The site posed a problem of charge and shape: a binder had to lie along helices crowded with arginines, while also accommodating a small hydrophobic patch and exposed backbone groups. The target was a MarR family winged helix-turn-helix transcriptional regulator from Nocardioides, and the starting design was a helical minibinder of 68 residues. All structures and effects on binding were computed with a model, not measured.

Target sequence: MPADARLAALSSELVINAGRLVRSLRQRRRLSAGFRVLSTLDQFGPLGVTRLAEIDQCSQPTMSGLVSGLVDRGLVVKAPHPDDARASVVSLTDAGREELRATRAANADVVAHLVAASGHTADDVAIAVAVLRDLLDQQDAEHAATPGTPLQPVTAGTPAPTQEGPR

Starting binder sequence: MTKEEHEKEYKEGMALLDAFGEKHRTDLAAHLALNQLFDQAQSMAEGDPDAFGKWFDEEFAEAEKRFA

The predicted pose of the binder on its target:
Amino acid sequence: MPADARLAALSSELVINAGRLVRSLRQRRRLSAGFRVLSTLDQFGPLGVTRLAEIDQCSQPTMSGLVSGLVDRGLVVKAPHPDDARASVVSLTDAGREELRATRAANADVVAHLVAASGHTADDVAIAVAVLRDLLDQQDAEHAATPGTPLQPVTAGTPAPTQEGPR
Amino acid sequence: MTKEEHEKEYKEGMALLDAFGEKHRTDLAAHLALNQLFDQAQSMAEGDPDAFGKWFDEEFAEAEKRFA
């Protein structure tokens, strides 16, 4: 197989298999949309429901329901926005941070077990981690070089249009 | 709807997404669509569960049509 065609095939397989792994982990570990909200708040700090809905690519009513469930569980709080008292900001609680930490640890344990059971080593995983990190860094660099272009949905059918993605 | 009915709808939807992924095992565009639909389905099921079933039926039918 020519080198160009081999790289294209492996690249396609990489994306497909990464997606399958993530979906499998979410189903088996009962990873939830709420976990994604906690992760987003951990990464970006406090955010409004509108911004959370944009990042998660869901409607504002859907995100409001997700946030309400997290509030009921004590994992986040809503407070007035410091610059606009009519707007709310969602923030992690200590319980929310602990839930996020515990879930990440459990997921890491599952993946580590699968690595060992498949006959691979930590050195193999280190190569995969380095490659994925470099791909994501390159993507971020190219996106920054083209300012103002919102992230686009990939080629799939999209539900009703969402607001523009993050800048 | 009851929590049990919502859970049944969600499980049936996830099974359809799994079958879709297997049907299109090597189709990158199909798997990119599947990733997005899976995330949206989780959000809808958890955030607006009464709306999930109709929303899912429409979105999955569109995905099947596109990749027929």

Binder helix 2 made most of the initial contacts, running from target V15 and I16 past target R23, R26 and R36 to target A33 and G34. Each candidate was made by mutating the incumbent, the best binder up to that point.

Candidate 1 carried M44Q, at a helix 2 methionine that grazed target T62. Engineered into the incumbent, the mutation was predicted to roughly preserve binding, and it was not kept. The glutamine hydrogen-bonded to target T62 and the pose shifted. The new bond may only have repaid the cost of taking the amide out of water.

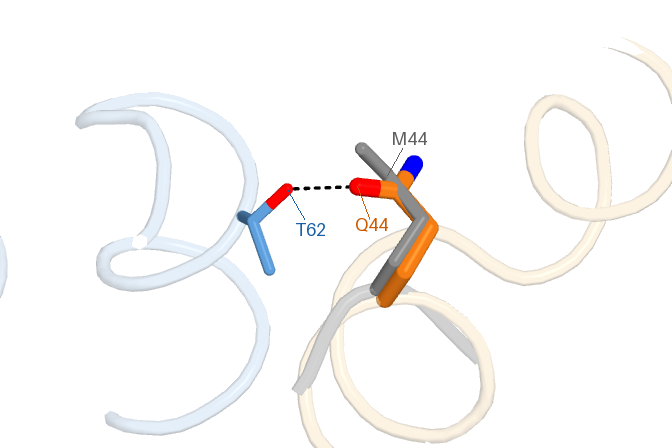
M44Q beside target T62, with the old side chain in gray, the new one in orange and the target's residues in blue. In every panel, a dashed line is a polar contact in that particular model; the text follows the consensus of the predictions, so the two can differ.

Candidate 2 made Q40E in helix 2, where the glutamine lightly touched target Q57. Following the mutation, the modelled complex was about equally stable, and the incumbent stayed. The glutamate made the same marginal contact, its charge apparently finding no steady partner.

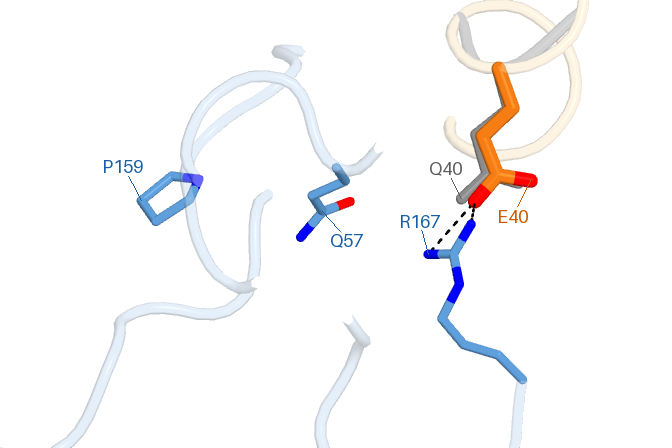
Q40E with target Q57, P159 and R167.

Candidate 3 combined D27E, D39H, E46Y and R66M. Binder D39 had formed salt bridges with target R26 and R36, and E46 had hydrogen-bonded to the backbone of target A33 and G34. Loop residue D27 had brushed target I16, while R66 had no lasting contact. In terms of predicted binding, the set was a large step backward and was dropped. The binder could not be placed reliably. Losing two anchoring carboxylates was a plausible cause, though no mutation was isolated.

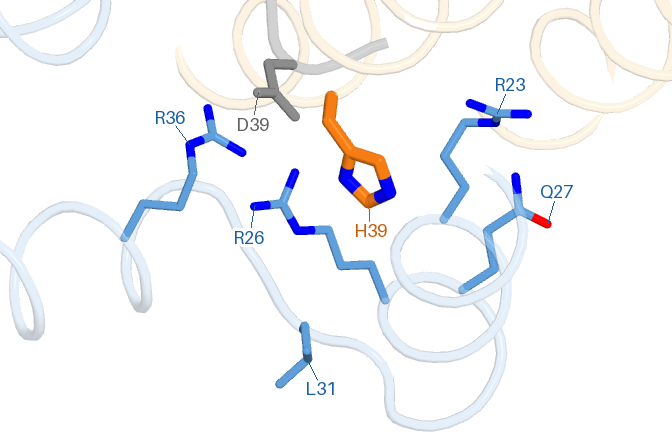
D39H laid onto the earlier design's pose, with target R23, R26 and R36.

Candidate 4 introduced S43V in helix 2, replacing a serine hydrogen-bonded to target R36 and D56. The computed entry for S43V read as essentially no change from the incumbent, which was retained. The pose shifted, and the valine nestled against target A33, C58 and L66, probably trading polar bonds for packing of similar worth.

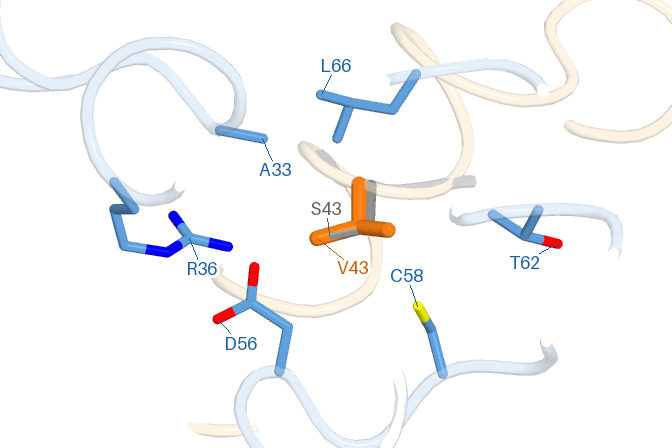
S43V among target A33, R36, D56, C58 and L66.

Candidate 5 placed R66W in helix 3, where the arginine had no persistent partner on the target. Built into the incumbent, the mutation was predicted to loosen binding and was discarded. The tryptophan found no steady partner either, so the contacts did not explain the loss.

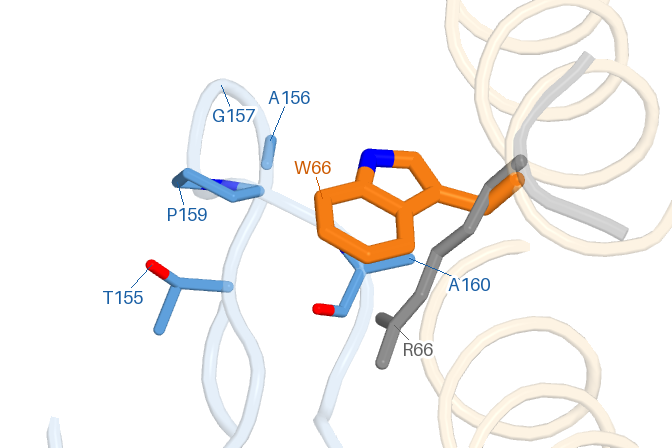
R66W with target T155, A156, G157, P159 and A160.

Candidate 6 joined E22Y, D27E, A29L and R66K. In helix 1, E22 had made a salt bridge with target R20. Binder D27 had skimmed target I16, and the other two had no steady contacts. Following these mutations, the complex was predicted to be far less stable, and they were dropped. No dependable pose emerged. The loss of an acid facing target R20 may have contributed.

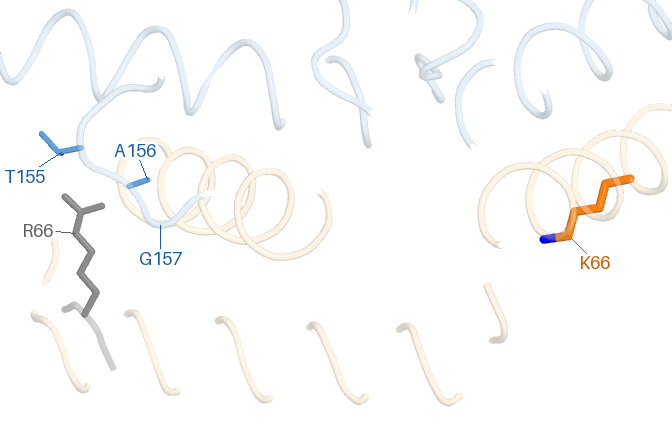
R66K laid onto the earlier design's pose, with target T155, A156 and G157.

Candidate 7 carried D39Q, at the helix 2 aspartate that paired with target R26 and R36. In terms of predicted binding, it was an improvement and became the incumbent. The glutamine gave up both salt bridges but kept the packing and backbone hydrogen bond with target R36, and added a hydrogen bond to the backbone of target D56. Binder F38 lost its contact with target R26. An amide can donate hydrogen bonds as a carboxylate cannot, and its neutrality probably suited a spot beside an acidic target residue.

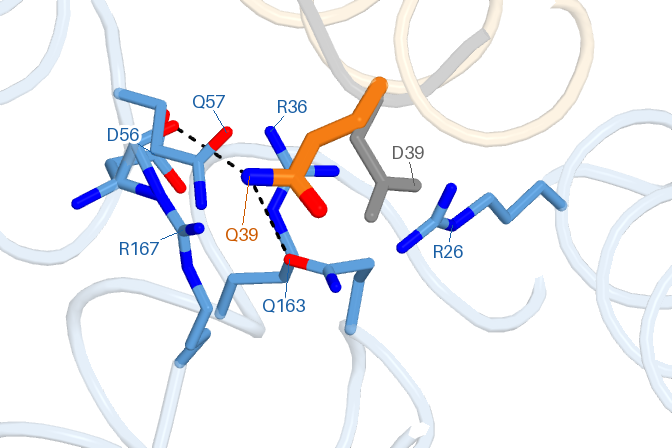
D39Q with target R26, R36, D56 and Q57.

Candidate 8 altered helix 2 with L28I, N35S, F38D and the reversion Q39D. Binder L28 had rested on target V15, N35 had grazed target G19 and R26, F38 had lain against target R23 and Q27, and Q39 had linked target R36 and D56. The computed entry was a regression, and the set was not kept. I28 still met target V15, S35 had no steady contact, D38 formed salt bridges with target R23 and R26, and D39 regained its former ones. Undoing the favorable glutamine likely contributed, despite the added charge pairs.

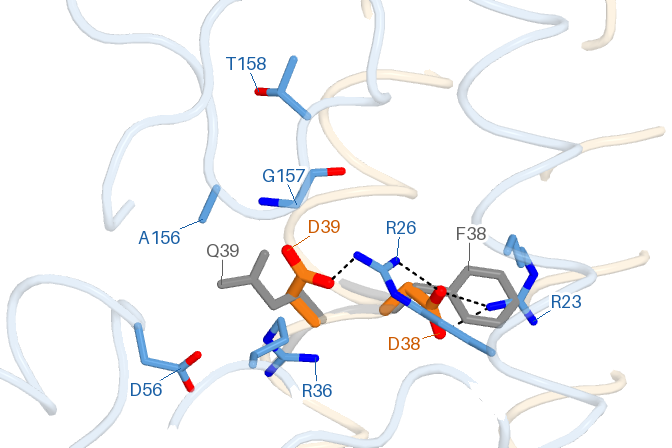
Q39D and F38D with target R23, R26, R36 and D56.

Candidate 9 combined M14K, T26W, Q39W and E46W. Binder M14 had just reached target Q27, and T26 target S12 and I16, while Q39 had held target R36 and D56, and E46 the backbone of target A33 and G34. Engineered into the incumbent, the mutations were predicted to loosen binding greatly and were rejected. The pose was too uncertain to read, but bulky rings at two hydrogen-bonding positions were a likely burden.

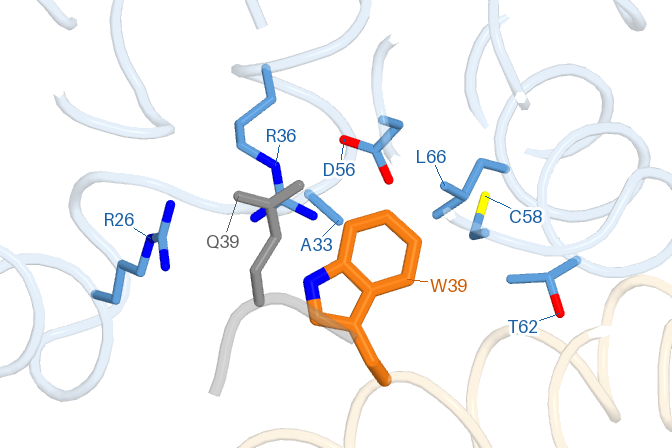
Q39W laid onto the earlier design's pose, with target R26, R36 and D56.

Candidate 10 made H31L, at a helix 2 histidine lying against target I16 and R20. Following the mutation, the modelled complex was less stable, so the histidine stayed. The leucine touched only target I16. A purely hydrocarbon side chain may have been a poor neighbor for the charged target R20.

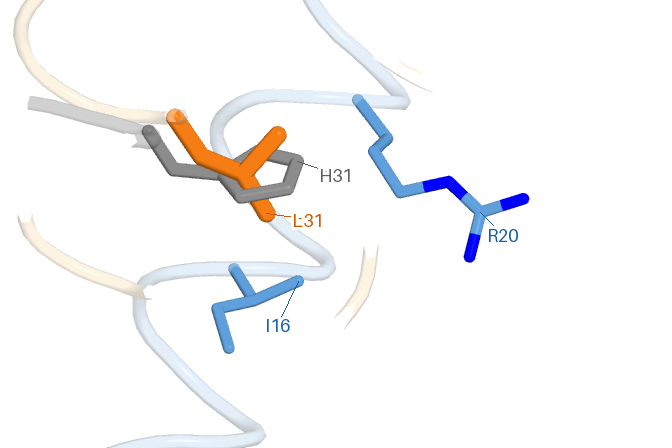
H31L with target I16 and R20.

Candidate 11 tried H31N at the same histidine, again starting from contacts with target I16 and R20. In terms of predicted binding, it was neither a gain nor a loss and was not adopted. The asparagine also touched only target I16, and binder Q36 lost a hydrogen bond to target Q57. Packing against target R20 thus seemed dispensable, and polarity better explained the difference from leucine.

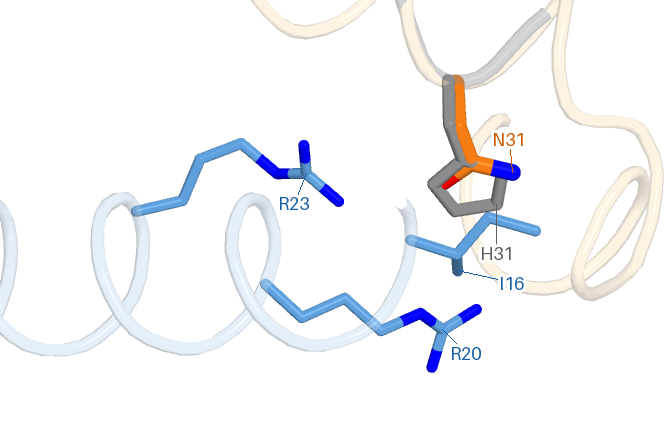
H31N with target I16, R20 and R23.

Candidate 12 grouped T26L, D27L, H31N and L32V around the start of helix 2. The two loop residues had brushed target I16, with T26 also near target S12. Binder H31 had contacted target I16 and R20, and L32 target V154. The computed entry was a large regression, and the incumbent stood. No reliable placement was found. Since H31N alone had been tolerated, suspicion fell on the other mutations or the combination, perhaps on making a polar loop greasy.

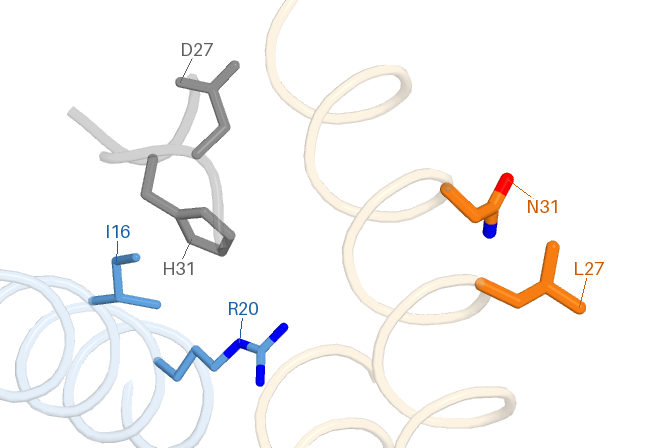
H31N and D27L laid onto the earlier design's pose, with target I16 and R20.

Candidate 13 carried F38D alone, replacing the helix 2 ring that lay against target R23 and Q27. Built into the incumbent, the mutation was predicted to tighten binding and was carried forward. The aspartate formed salt bridges with target R23 and R26, and binder M14 gained a backbone hydrogen bond to target R23. Binder H31 lost its packing with target R20, and Q36 its hydrogen bond to target Q57. Charge pairing apparently suited these arginines better than an aromatic ring did, which suggested that candidate 8 had suffered from the accompanying mutations.

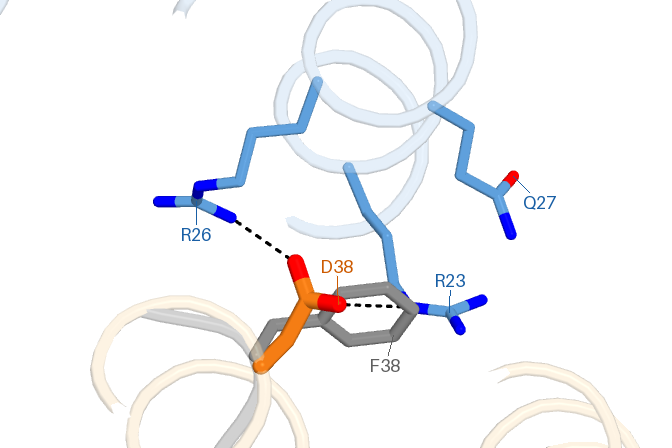
F38D with target R23, R26 and Q27.

Candidate 14 introduced E7K in helix 1, where the glutamate had a salt bridge with target R29. Following the charge reversal, the modelled complex was about as stable as before, and E7 was retained. The lysine made no steady contact, so the bridge had probably been peripheral and worth little.

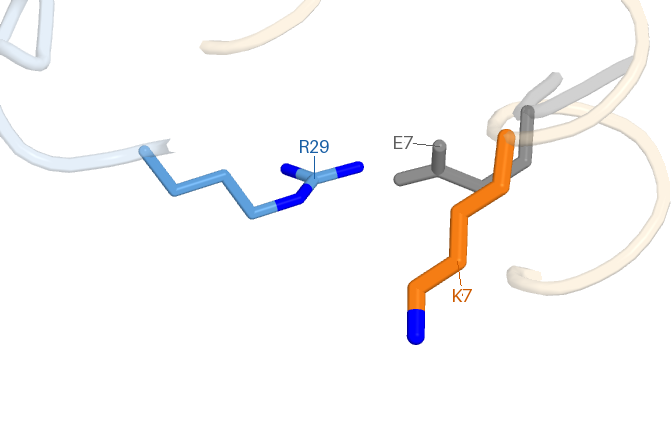
E7K with target R29.

Candidate 15 combined E7R, L28H, L32R and E46W. Binder E7 had paired with target R29, L28 had covered target S12, V15 and I16, L32 had grazed target V15, and E46 had bound the backbone of target A33 and G34. In terms of predicted binding, this was a step backward and was dropped. R7 lost the salt bridge, H28 kept its packing and hydrogen-bonded to target S12, and R32 leaned on target V15. W46 lay against target L66, Q163 and G165, while binder Q42 lost its bond to the backbone of target L31. The added contacts perhaps could not replace the bonds to the target backbone.

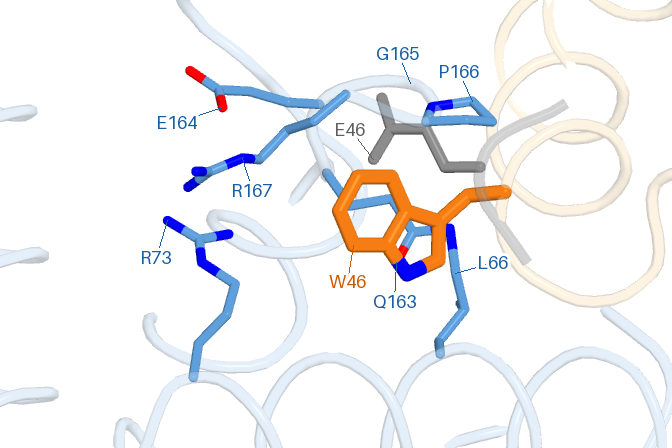
E46W with target L66, Q163 and G165.

Candidate 16 joined D18E, L32E, D38E and M44Q. Binder D18 had a salt bridge with target R23 and a hydrogen bond to target Q27, D38 had bridged target R23 and R26, and L32 and M44 had skimmed target V15 and T62, respectively. The computed entry was a steep regression, and the set was discarded. Both lengthened acids lost their salt bridges to target R23, although E38 kept one with target R26. Binder M14 also lost its bond to target R23, E32 had no steady partner, and Q44 hydrogen-bonded to target T62. With M44Q neutral earlier, the disrupted network around target R23 was the likeliest cause.

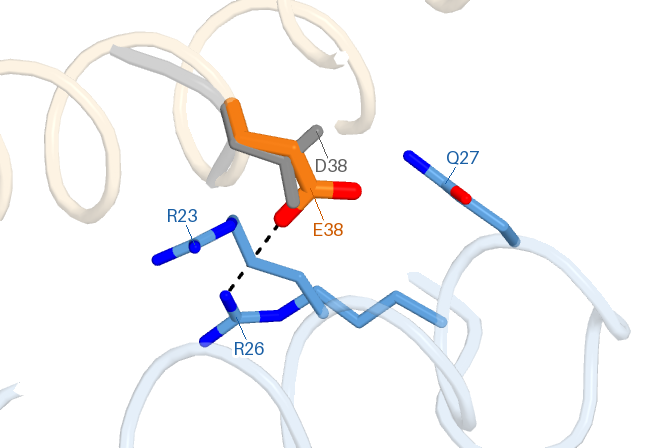
D38E with target R23, R26 and Q27.

Candidate 17 made E46L in helix 2, where the glutamate sat against target S32 and A33 and bonded to the backbone of target A33 and G34. Engineered into the incumbent, the mutation was expected to weaken binding and was not kept. The leucine met target L66 instead, binder Q42 lost its bond to target L31, and binder R25 came near the like-charged target R20. The carboxylate had probably capped the free backbone amides at the start of a target helix, which leucine cannot do.

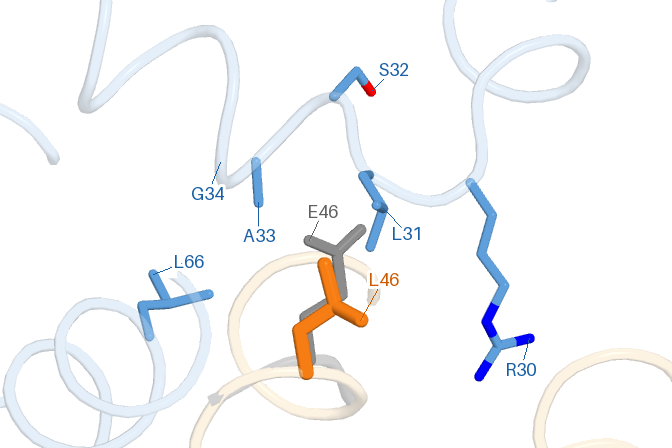
E46L with target S32, A33, G34 and L66.

Candidate 18 combined M14D, H31R, Q36L and D48N. Binder M14 had a backbone hydrogen bond to target R23, H31 had touched target I16, Q36 had grazed target Q57, and loop residue D48 had rested on target T62. Following these mutations, the modelled complex was more stable, and this candidate became the incumbent. D14 kept the backbone bond, adding a salt bridge with target R23 and a hydrogen bond to target Q27. R31 lay against target I16 and R20 despite the latter's like charge, L36 packed against target Q57, and N48 stayed on target T62. Another acid at target R23 plausibly helped, but the credit could not be divided.

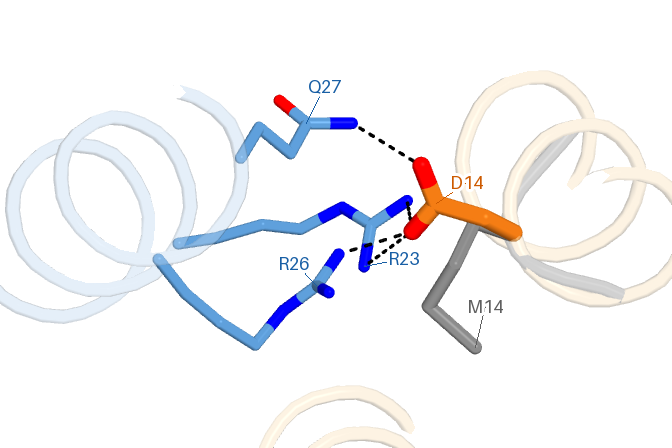
M14D with target R23, R26 and Q27, the old binder laid onto the new pose.

Candidate 19 carried S43A, at the helix 2 serine that hydrogen-bonded to target R36 and D56 and touched target C58. In terms of predicted binding, it was neither a gain nor a loss, and the serine stayed. The alanine made only glancing contacts with these and neighboring target residues. As with valine, the result suggested that the hydroxyl added little net benefit.

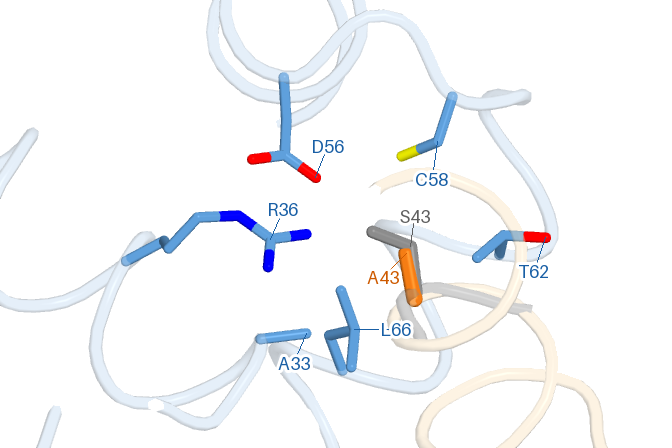
S43A among target A33, R36, D56, C58, T62 and L66.

The best design overall was candidate 18, which carried M14D, H31R, Q36L, F38D, D39Q and D48N relative to the start. It was predicted to bind far better than the starting design, and its interface was modelled with confidence.

Final binder sequence: MTKEEHEKEYKEGDALLDAFGEKHRTDLAARLALNLLDQQAQSMAEGNPDAFGKWFDEEFAEAEKRFA

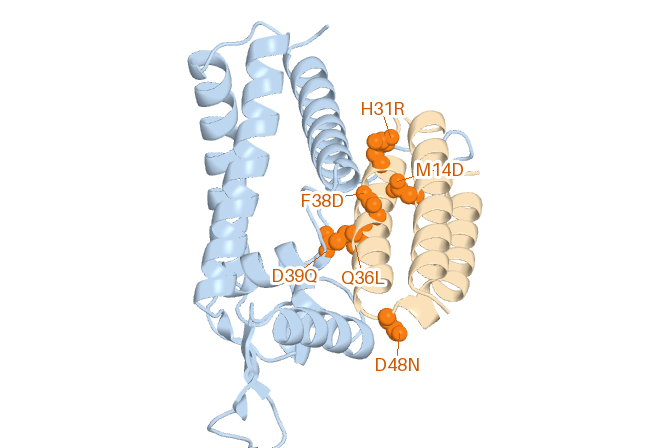
The whole final complex, with the target in pale blue, the binder in pale orange and the side chains that differ from the start as orange spheres.

Taken together, the predictions favored short acids around target R23 and R26: aspartate at binder position 38, supported by a single mutation, and at 14 and 18, supported only by combined ones. They favored neutral glutamine over aspartate at 39, between target R36 and D56, and glutamate at 46 to meet the backbone of target A33 and G34, with binder Q42 bonding nearby. Leucine at 28 covered the patch at target V15, position 31 did better with a polar side chain, and 43 accepted serine, alanine or valine. The predictions disfavored leucine at 31 or 46 and, for no evident reason, tryptophan at 66. They also argued against combinations that lengthened the acids at 18 and 38, put aromatic rings at 39 and 46, or made the loop at 26 and 27 hydrophobic.